# Shaping a nanobody against DXP reductoisomerase, one mutant at a time

The target is 1-deoxy-D-xylulose 5-phosphate reductoisomerase from Enterobacterales, possibly just one domain of it, and the binder is a nanobody, with each chain numbered sequentially as shown.

Target sequence: MKQLTILGSTGSIGCSTLDVVRHNPEHFRVVALVAGKNVTRMVEQCLEFSPRYAVMDDEASAKLLKTMLQQQGSRTEVLSGATSRLRYGSA

Starting nanobody: QVQLQESGGGLVQPGGSLRLSCAASGSTSGIRLMGWYRQAPGKQRELVAAILGTTMRPYADSVKGRFTISRDNAKNTVYLQMNSLKPEDTAVYYCTAQSSRNDDIYWGQGTQVTVSS

Every structure and every binding effect described here is a computational prediction, not a measurement.

1. The first mutant combines L33V in CDR1 with Y59Q in CDR2. In the starting design, the binder's L33 rests against the target's V39, while Y59 makes only light contact with T67. It seems that the L33V/Y59Q variant binds the target far less strongly than the starting design, by prediction. No reliable placement emerges for either new side chain. Valine is smaller than leucine, so it may fill less space beside V39, but the pair leaves the blame unassigned. The starting design remains the working design.

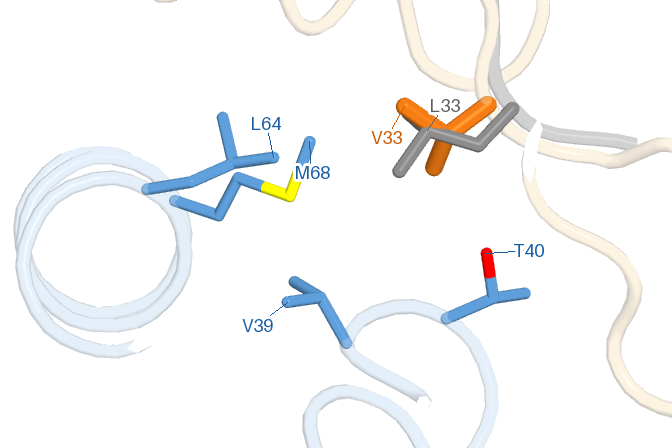
The L33V substitution, with the old side chain in gray, the new one in orange and target residues V39, T40, L64 and M68 in blue. In every panel, a dashed line is a polar contact in that particular model; the description keeps to bonds found in a majority of the models.

2. Next come R32T in CDR1 and S100E in CDR3. The binder's R32 lies against the target's T40 and forms a salt bridge with E44. S100 also touches T40, and its backbone hydrogen-bonds to N38 and R41. Once R32T and S100E are made, the predicted interaction with the target is severely undermined, and the model cannot place the new residues dependably. Removing a positive charge that pairs with E44, while adding a negative one to the same interface, is a plausible cause. The working design is unchanged.

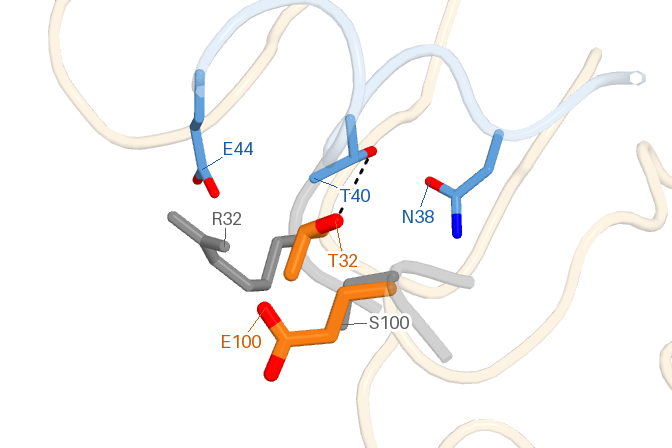
The R32T and S100E substitutions, shown with target residues N38, T40 and E44.

3. This mutant carries P58L in CDR2 and Q98V in CDR3. P58 sits against the target's T67 and M68, while the side chain of Q98 hydrogen-bonds to the backbone of K37 and V39. The binder bearing P58L and Q98V is predicted to underperform the working design by a wide margin, again without a trustworthy pose. Valine's side chain cannot form hydrogen bonds, so losing those made by Q98 may be part of the problem. Neither substitution is kept.

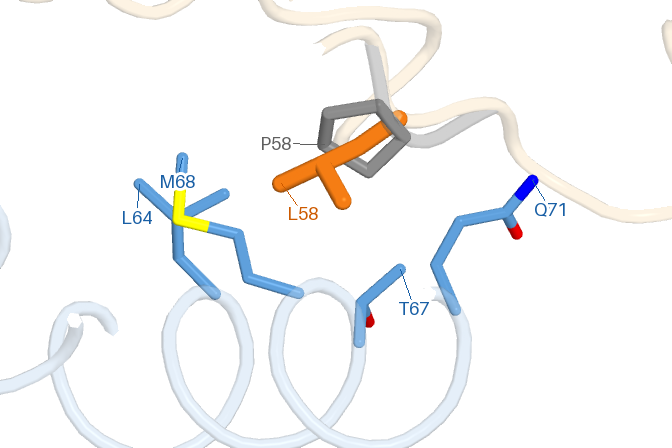
The P58L substitution, laid onto the earlier design's pose, with target residues L64, T67, M68 and Q71.

4. The same CDR2 position changes again, now as P58G, together with S100N in CDR3. The starting residues make the contacts already described: P58 with T67 and M68, S100 with T40, N38 and R41. P58G and S100N likely make the binder, relative to the working design, a tighter one in the model's view. G58 keeps only slight contact with T67 and M68, while N100 preserves the contacts of S100. Elsewhere, Q98 gains hydrogen bonds to T40, which may help, although L52 trades T40 and M68 for V43 and I105 loses K37. Both substitutions carry forward.

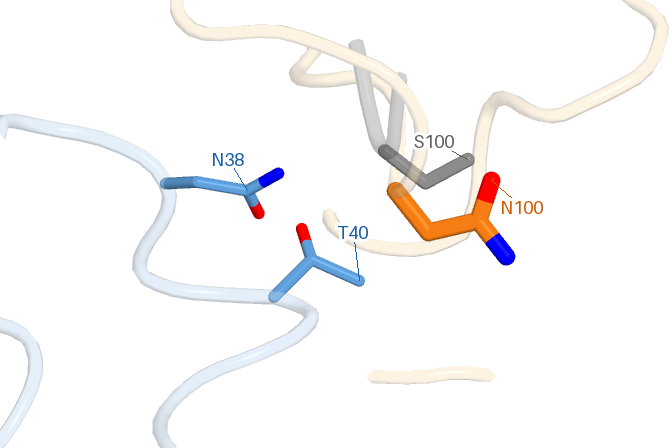
The S100N substitution, with target residues N38 and T40.

5. L52W in CDR2 is paired with N102Y in CDR3. In the working design, L52 leans on the target's V43, and the backbone of N102 hydrogen-bonds to N38. Under the L52W/N102Y variant, interaction with the target is predicted to be strongly disfavoured, and neither new residue has a dependable position. Both substitutions introduce large aromatic side chains, so crowding is a reasonable suspicion. The working design stays as it was.

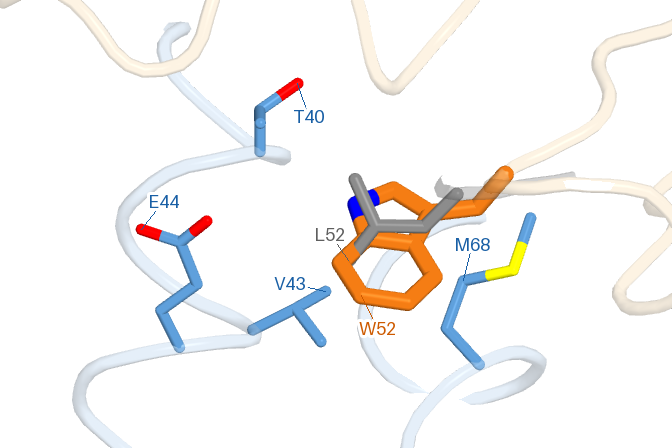
The L52W substitution, with target residues T40, V43, E44 and M68.

6. Two CDR3 substitutions follow, N102T and I105F. N102 offers the target's N38 a backbone hydrogen bond, while I105 has no steady contact with the target. It seems that the N102T/I105F variant binds the target more strongly than the working design, again by prediction. T102 keeps the backbone bond, F105 now lies against V39 and L64, and L52 regains T40. The larger hydrophobic ring of phenylalanine probably helps to cover those two aliphatic residues. This mutant becomes the working design.

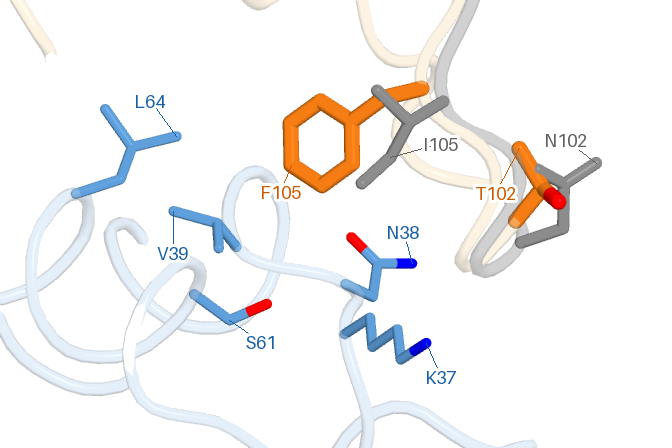
The N102T and I105F substitutions, with target residues K37, N38, V39, S61 and L64.

7. L33M in CDR1 now joins G58L in CDR2. L33 lightly contacts the target's V39, T40, L64 and M68; G58 does the same with T67, M68 and Q71. Once L33M and G58L are made, the interaction with the target is predicted to be badly undermined. Yet M33 sits firmly against V39, L64 and M68, and L58 against T67, M68 and Q71. L47 loses T67 and N100 loses T40, while R32 gains T40. The added bulk at position 58 may disturb its surroundings, but the contacts do not settle the matter. The mutant is set aside.

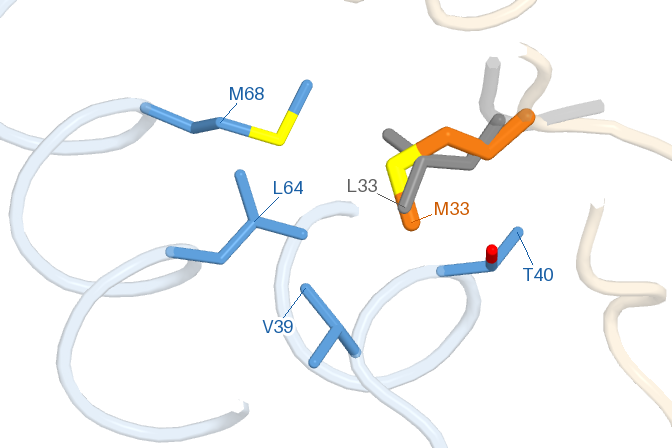
The L33M substitution, with target residues V39, T40, L64 and M68.

8. Here L33M returns with three CDR2 substitutions: L52Y, M56I and R57T. L33 has its light contacts, L52 touches the target's T40 and V43, M56 covers L47, M68 and Q72, and R57 grazes M68 and Q71. The binder bearing all four is predicted to outperform the working design. M33 settles against V39, T40, L64 and M68. Y52 contacts T40 and E44 and hydrogen-bonds to E44, T57 hydrogen-bonds to Q71, and I56 keeps only Q72. R32 gives up its salt bridge with E44 but touches T40. Tyrosine's mix of aromatic ring and hydroxyl may suit this partly polar spot, though no single substitution can claim the gain. All four are kept.

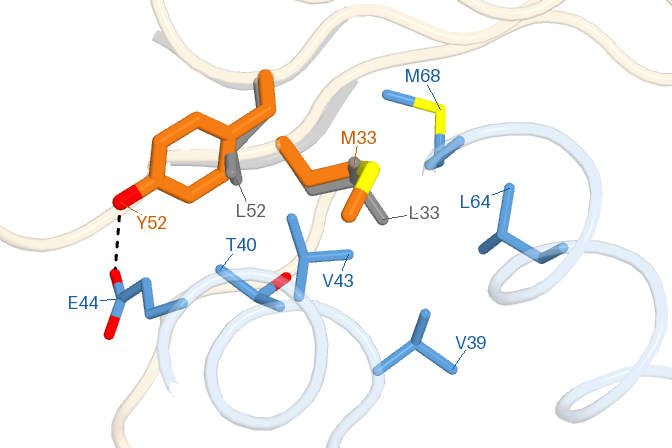
The L33M and L52Y substitutions, with target residues V39, T40, V43, E44, L64 and M68.

9. The next mutant has M33S in CDR1 and G58T in CDR2. M33 lies against the target's V39, T40, L64 and M68, and G58 still has only faint contact with T67, M68 and Q71. M33S and G58T likely make the binder, relative to the working design, a much looser one by prediction, with no dependable pose for either residue. Serine is small and polar, a poor replacement for methionine beside V39, L64 and M68. The working design holds.

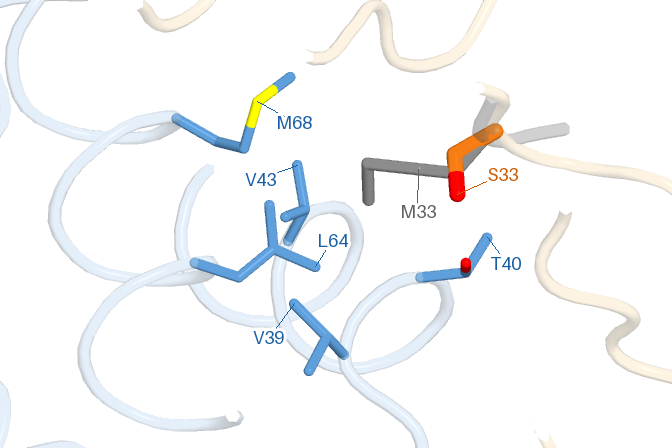
The M33S substitution, laid onto the earlier design's pose, with target residues V39, T40, V43, L64 and M68.

10. In CDR3, S99T is combined with N100L. S99 lightly meets the target's N38 and T40. N100 touches T40, R41 and E44, its side chain hydrogen-bonds to E44, and its backbone bonds to N38 and R41. Under the S99T/N100L variant, interaction with the target is predicted to be strongly disfavoured. L100 keeps the packing and the backbone bonds but loses the side-chain bond to E44, which leucine cannot make. Hydrogen bonds from Q98 to T40 and from D103 to the backbone of K37 also disappear, even as R32 regains its salt bridge with E44. Neither substitution is adopted.

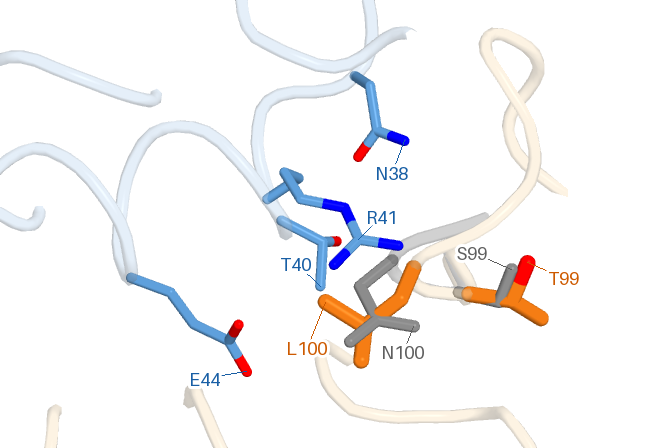
The S99T and N100L substitutions, with target residues N38, T40, R41 and E44.

11. This mutant pairs Y52S in CDR2 with F105L in CDR3. Y52 contacts the target's T40 and E44 and hydrogen-bonds to E44, while F105 rests on V39 and L64. It seems that the Y52S/F105L variant is predicted to bind the target far less strongly than the working design. S52 only grazes T40 and M68, L105 finds no steady partner, and Q98 loses contacts with N38 and T40. Replacing two aromatic residues with smaller ones probably leaves the surface less well covered, even though R32 recovers its salt bridge with E44. The working design is retained.

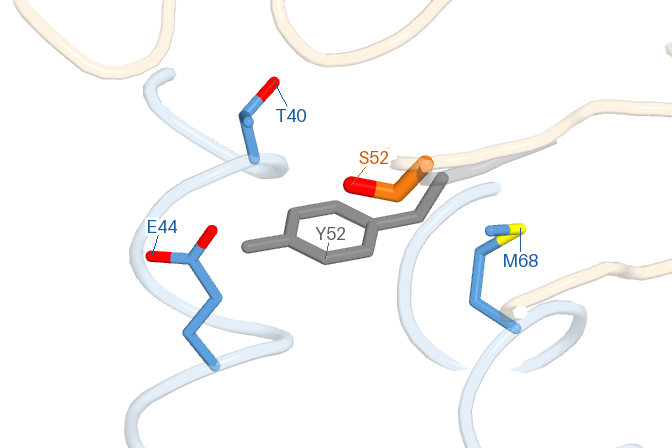
The Y52S substitution, with target residues T40, E44 and M68.

12. CDR2 changes twice, with I56F and Y59N. I56 touches the target's Q72, and Y59 lightly meets T67 and Q71. Once I56F and Y59N are made, the predicted interaction with the target is preserved much as in the working design. F56 spreads over V43, L47, M68 and Q72, while N59 keeps the same faint contacts as Y59. M33 loses V39, A50 loses M68, and Q98 loses a backbone hydrogen bond to T40, so gains and losses may cancel. With no clear advantage, the mutant is not carried forward.

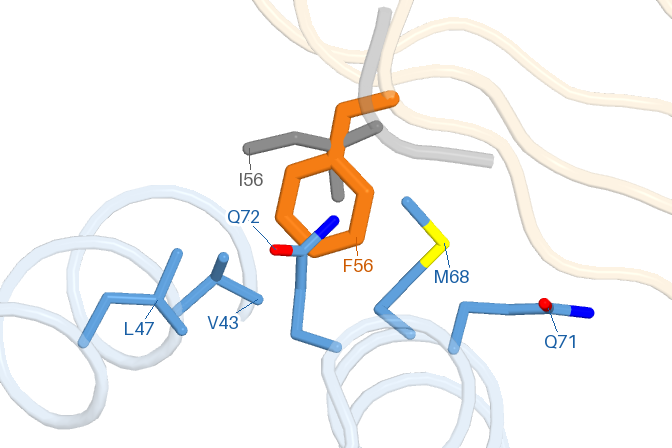
The I56F substitution, with target residues V43, L47, M68, Q71 and Q72.

13. M33V in CDR1 is tried with N100R in CDR3. M33 covers the target's V39, T40, L64 and M68; N100 has its backbone bonds to N38 and R41 and its side-chain bond to E44. The binder bearing M33V and N100R is predicted to underperform the working design, plainly but not drastically. V33 reaches only T40 and M68. R100 keeps the backbone bonds and forms a salt bridge with E44, but it also brings a positive charge close to the target's R41. That repulsion may offset the benefit of the salt bridge. The working design stands.

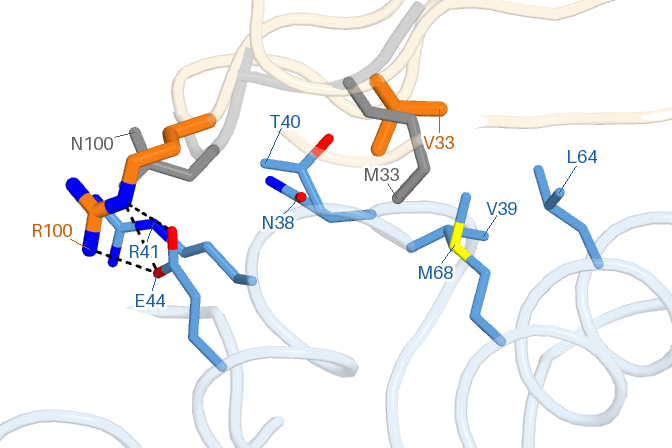
The M33V and N100R substitutions, with target residues N38, V39, T40, R41, E44, L64 and M68.

14. Four substitutions arrive together: A50K in CDR2, and S99N, R101F and T102Y in CDR3. A50 sits against the target's M68, S99 grazes N38 and T40, R101 grazes N38, and the backbone of T102 bonds to N38. The four together likely make the binder, relative to the working design, far looser by prediction, and none of the new residues has a reliable position. A long, charged lysine in place of small A50 beside hydrophobic M68 is one possible culprit among several. None is kept.

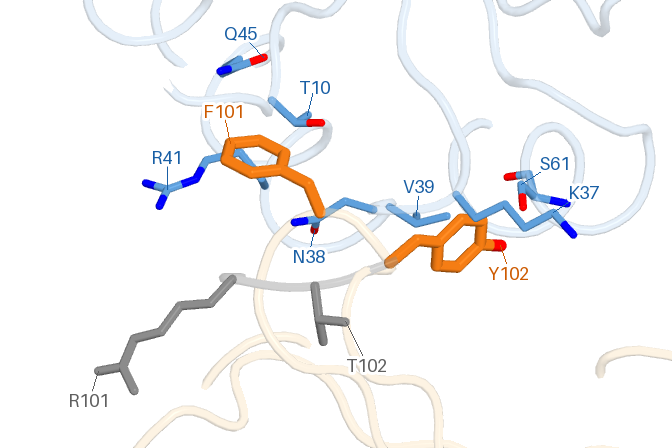
The R101F and T102Y substitutions, laid onto the earlier design's pose, with target residues T10, K37, N38, V39, R41, Q45 and S61.

15. M33L in CDR1 is combined with D103F in CDR3. M33 has its usual hydrophobic neighbours, while the side chain of D103 hydrogen-bonds to the backbone of the target's K37 and N38 and touches K37. Under the M33L/D103F variant, interaction with the target is predicted to be disfavoured, though not drastically. L33 loses L64. F103 lies against K37 and N38, but its side chain cannot replace the hydrogen bonds or the negative charge of D103, a likely part of the cost. The working design is unchanged.

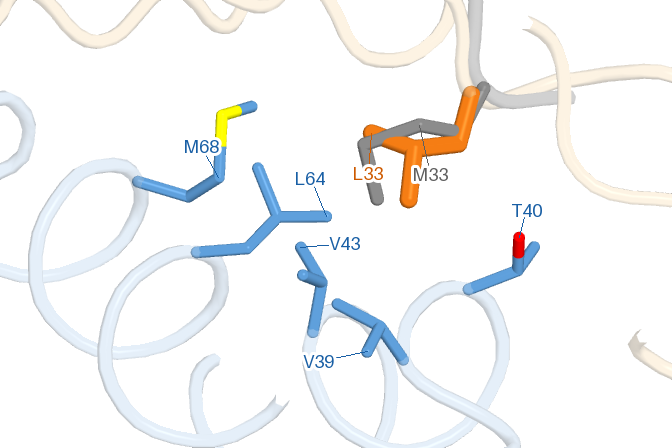
The M33L substitution, with target residues V39, T40, V43, L64 and M68.

16. The last mutant exchanges two residue types, with R32Y in CDR1 and Y52R in CDR2. R32 lies against the target's T40, and Y52 contacts T40 and E44 while hydrogen-bonding to E44. It seems that the R32Y/Y52R variant is predicted to bind the target far less strongly than the working design, with no dependable pose. The same side chains are present but in swapped places, so position appears to matter as well as chemistry. The contacts offer no finer explanation.

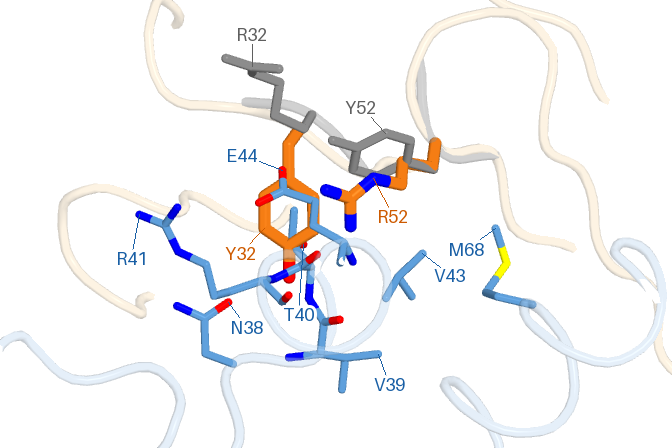
The R32Y and Y52R substitutions, laid onto the earlier design's pose, with target residues N38, V39, T40, R41, V43, E44 and M68.

The best design overall is therefore the mutant from paragraph 8, predicted to be far better than the starting nanobody.

Final nanobody: QVQLQESGGGLVQPGGSLRLSCAASGSTSGIRMMGWYRQAPGKQRELVAAIYGTTITGYADSVKGRFTISRDNAKNTVYLQMNSLKPEDTAVYYCTAQSNRTDDFYWGQGTQVTVSS

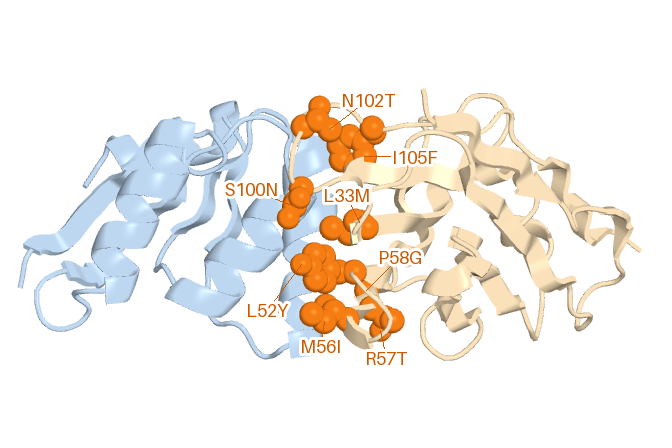
The whole final complex, with the target in pale blue, the binder in pale orange and the side chains that differ from the start as orange spheres.

What does this target want from a binder? The predictions favor a long, flexible hydrophobic residue at position 33, facing the target's V39, L64 and M68. Methionine serves there, while valine, leucine and serine all appear in weaker mutants. Phenylalanine at 105 adds cover over V39 and L64. Tyrosine at 52 suits the area around T40 and E44 better than the serine or arginine mutants did.

Polar contacts matter as much. Q98 and D103 use their side chains to hold the target's backbone around K37 to V39, and the mutants that replace them with hydrophobic residues fare worse. N100 combines backbone bonds with a side-chain bond to E44; its glutamate, leucine and arginine alternatives all disappoint. Position 102 works through its backbone and accepts asparagine or threonine, whereas both tyrosine mutants fail in the predictions. R32 is best left alone.

Avoid bulk at position 58, where glycine is favored over leucine or threonine, and be wary of a charge at position 50. Position 56 looks more forgiving. Since every mutant combined substitutions, these are leanings drawn from pairs and groups, not isolated effects.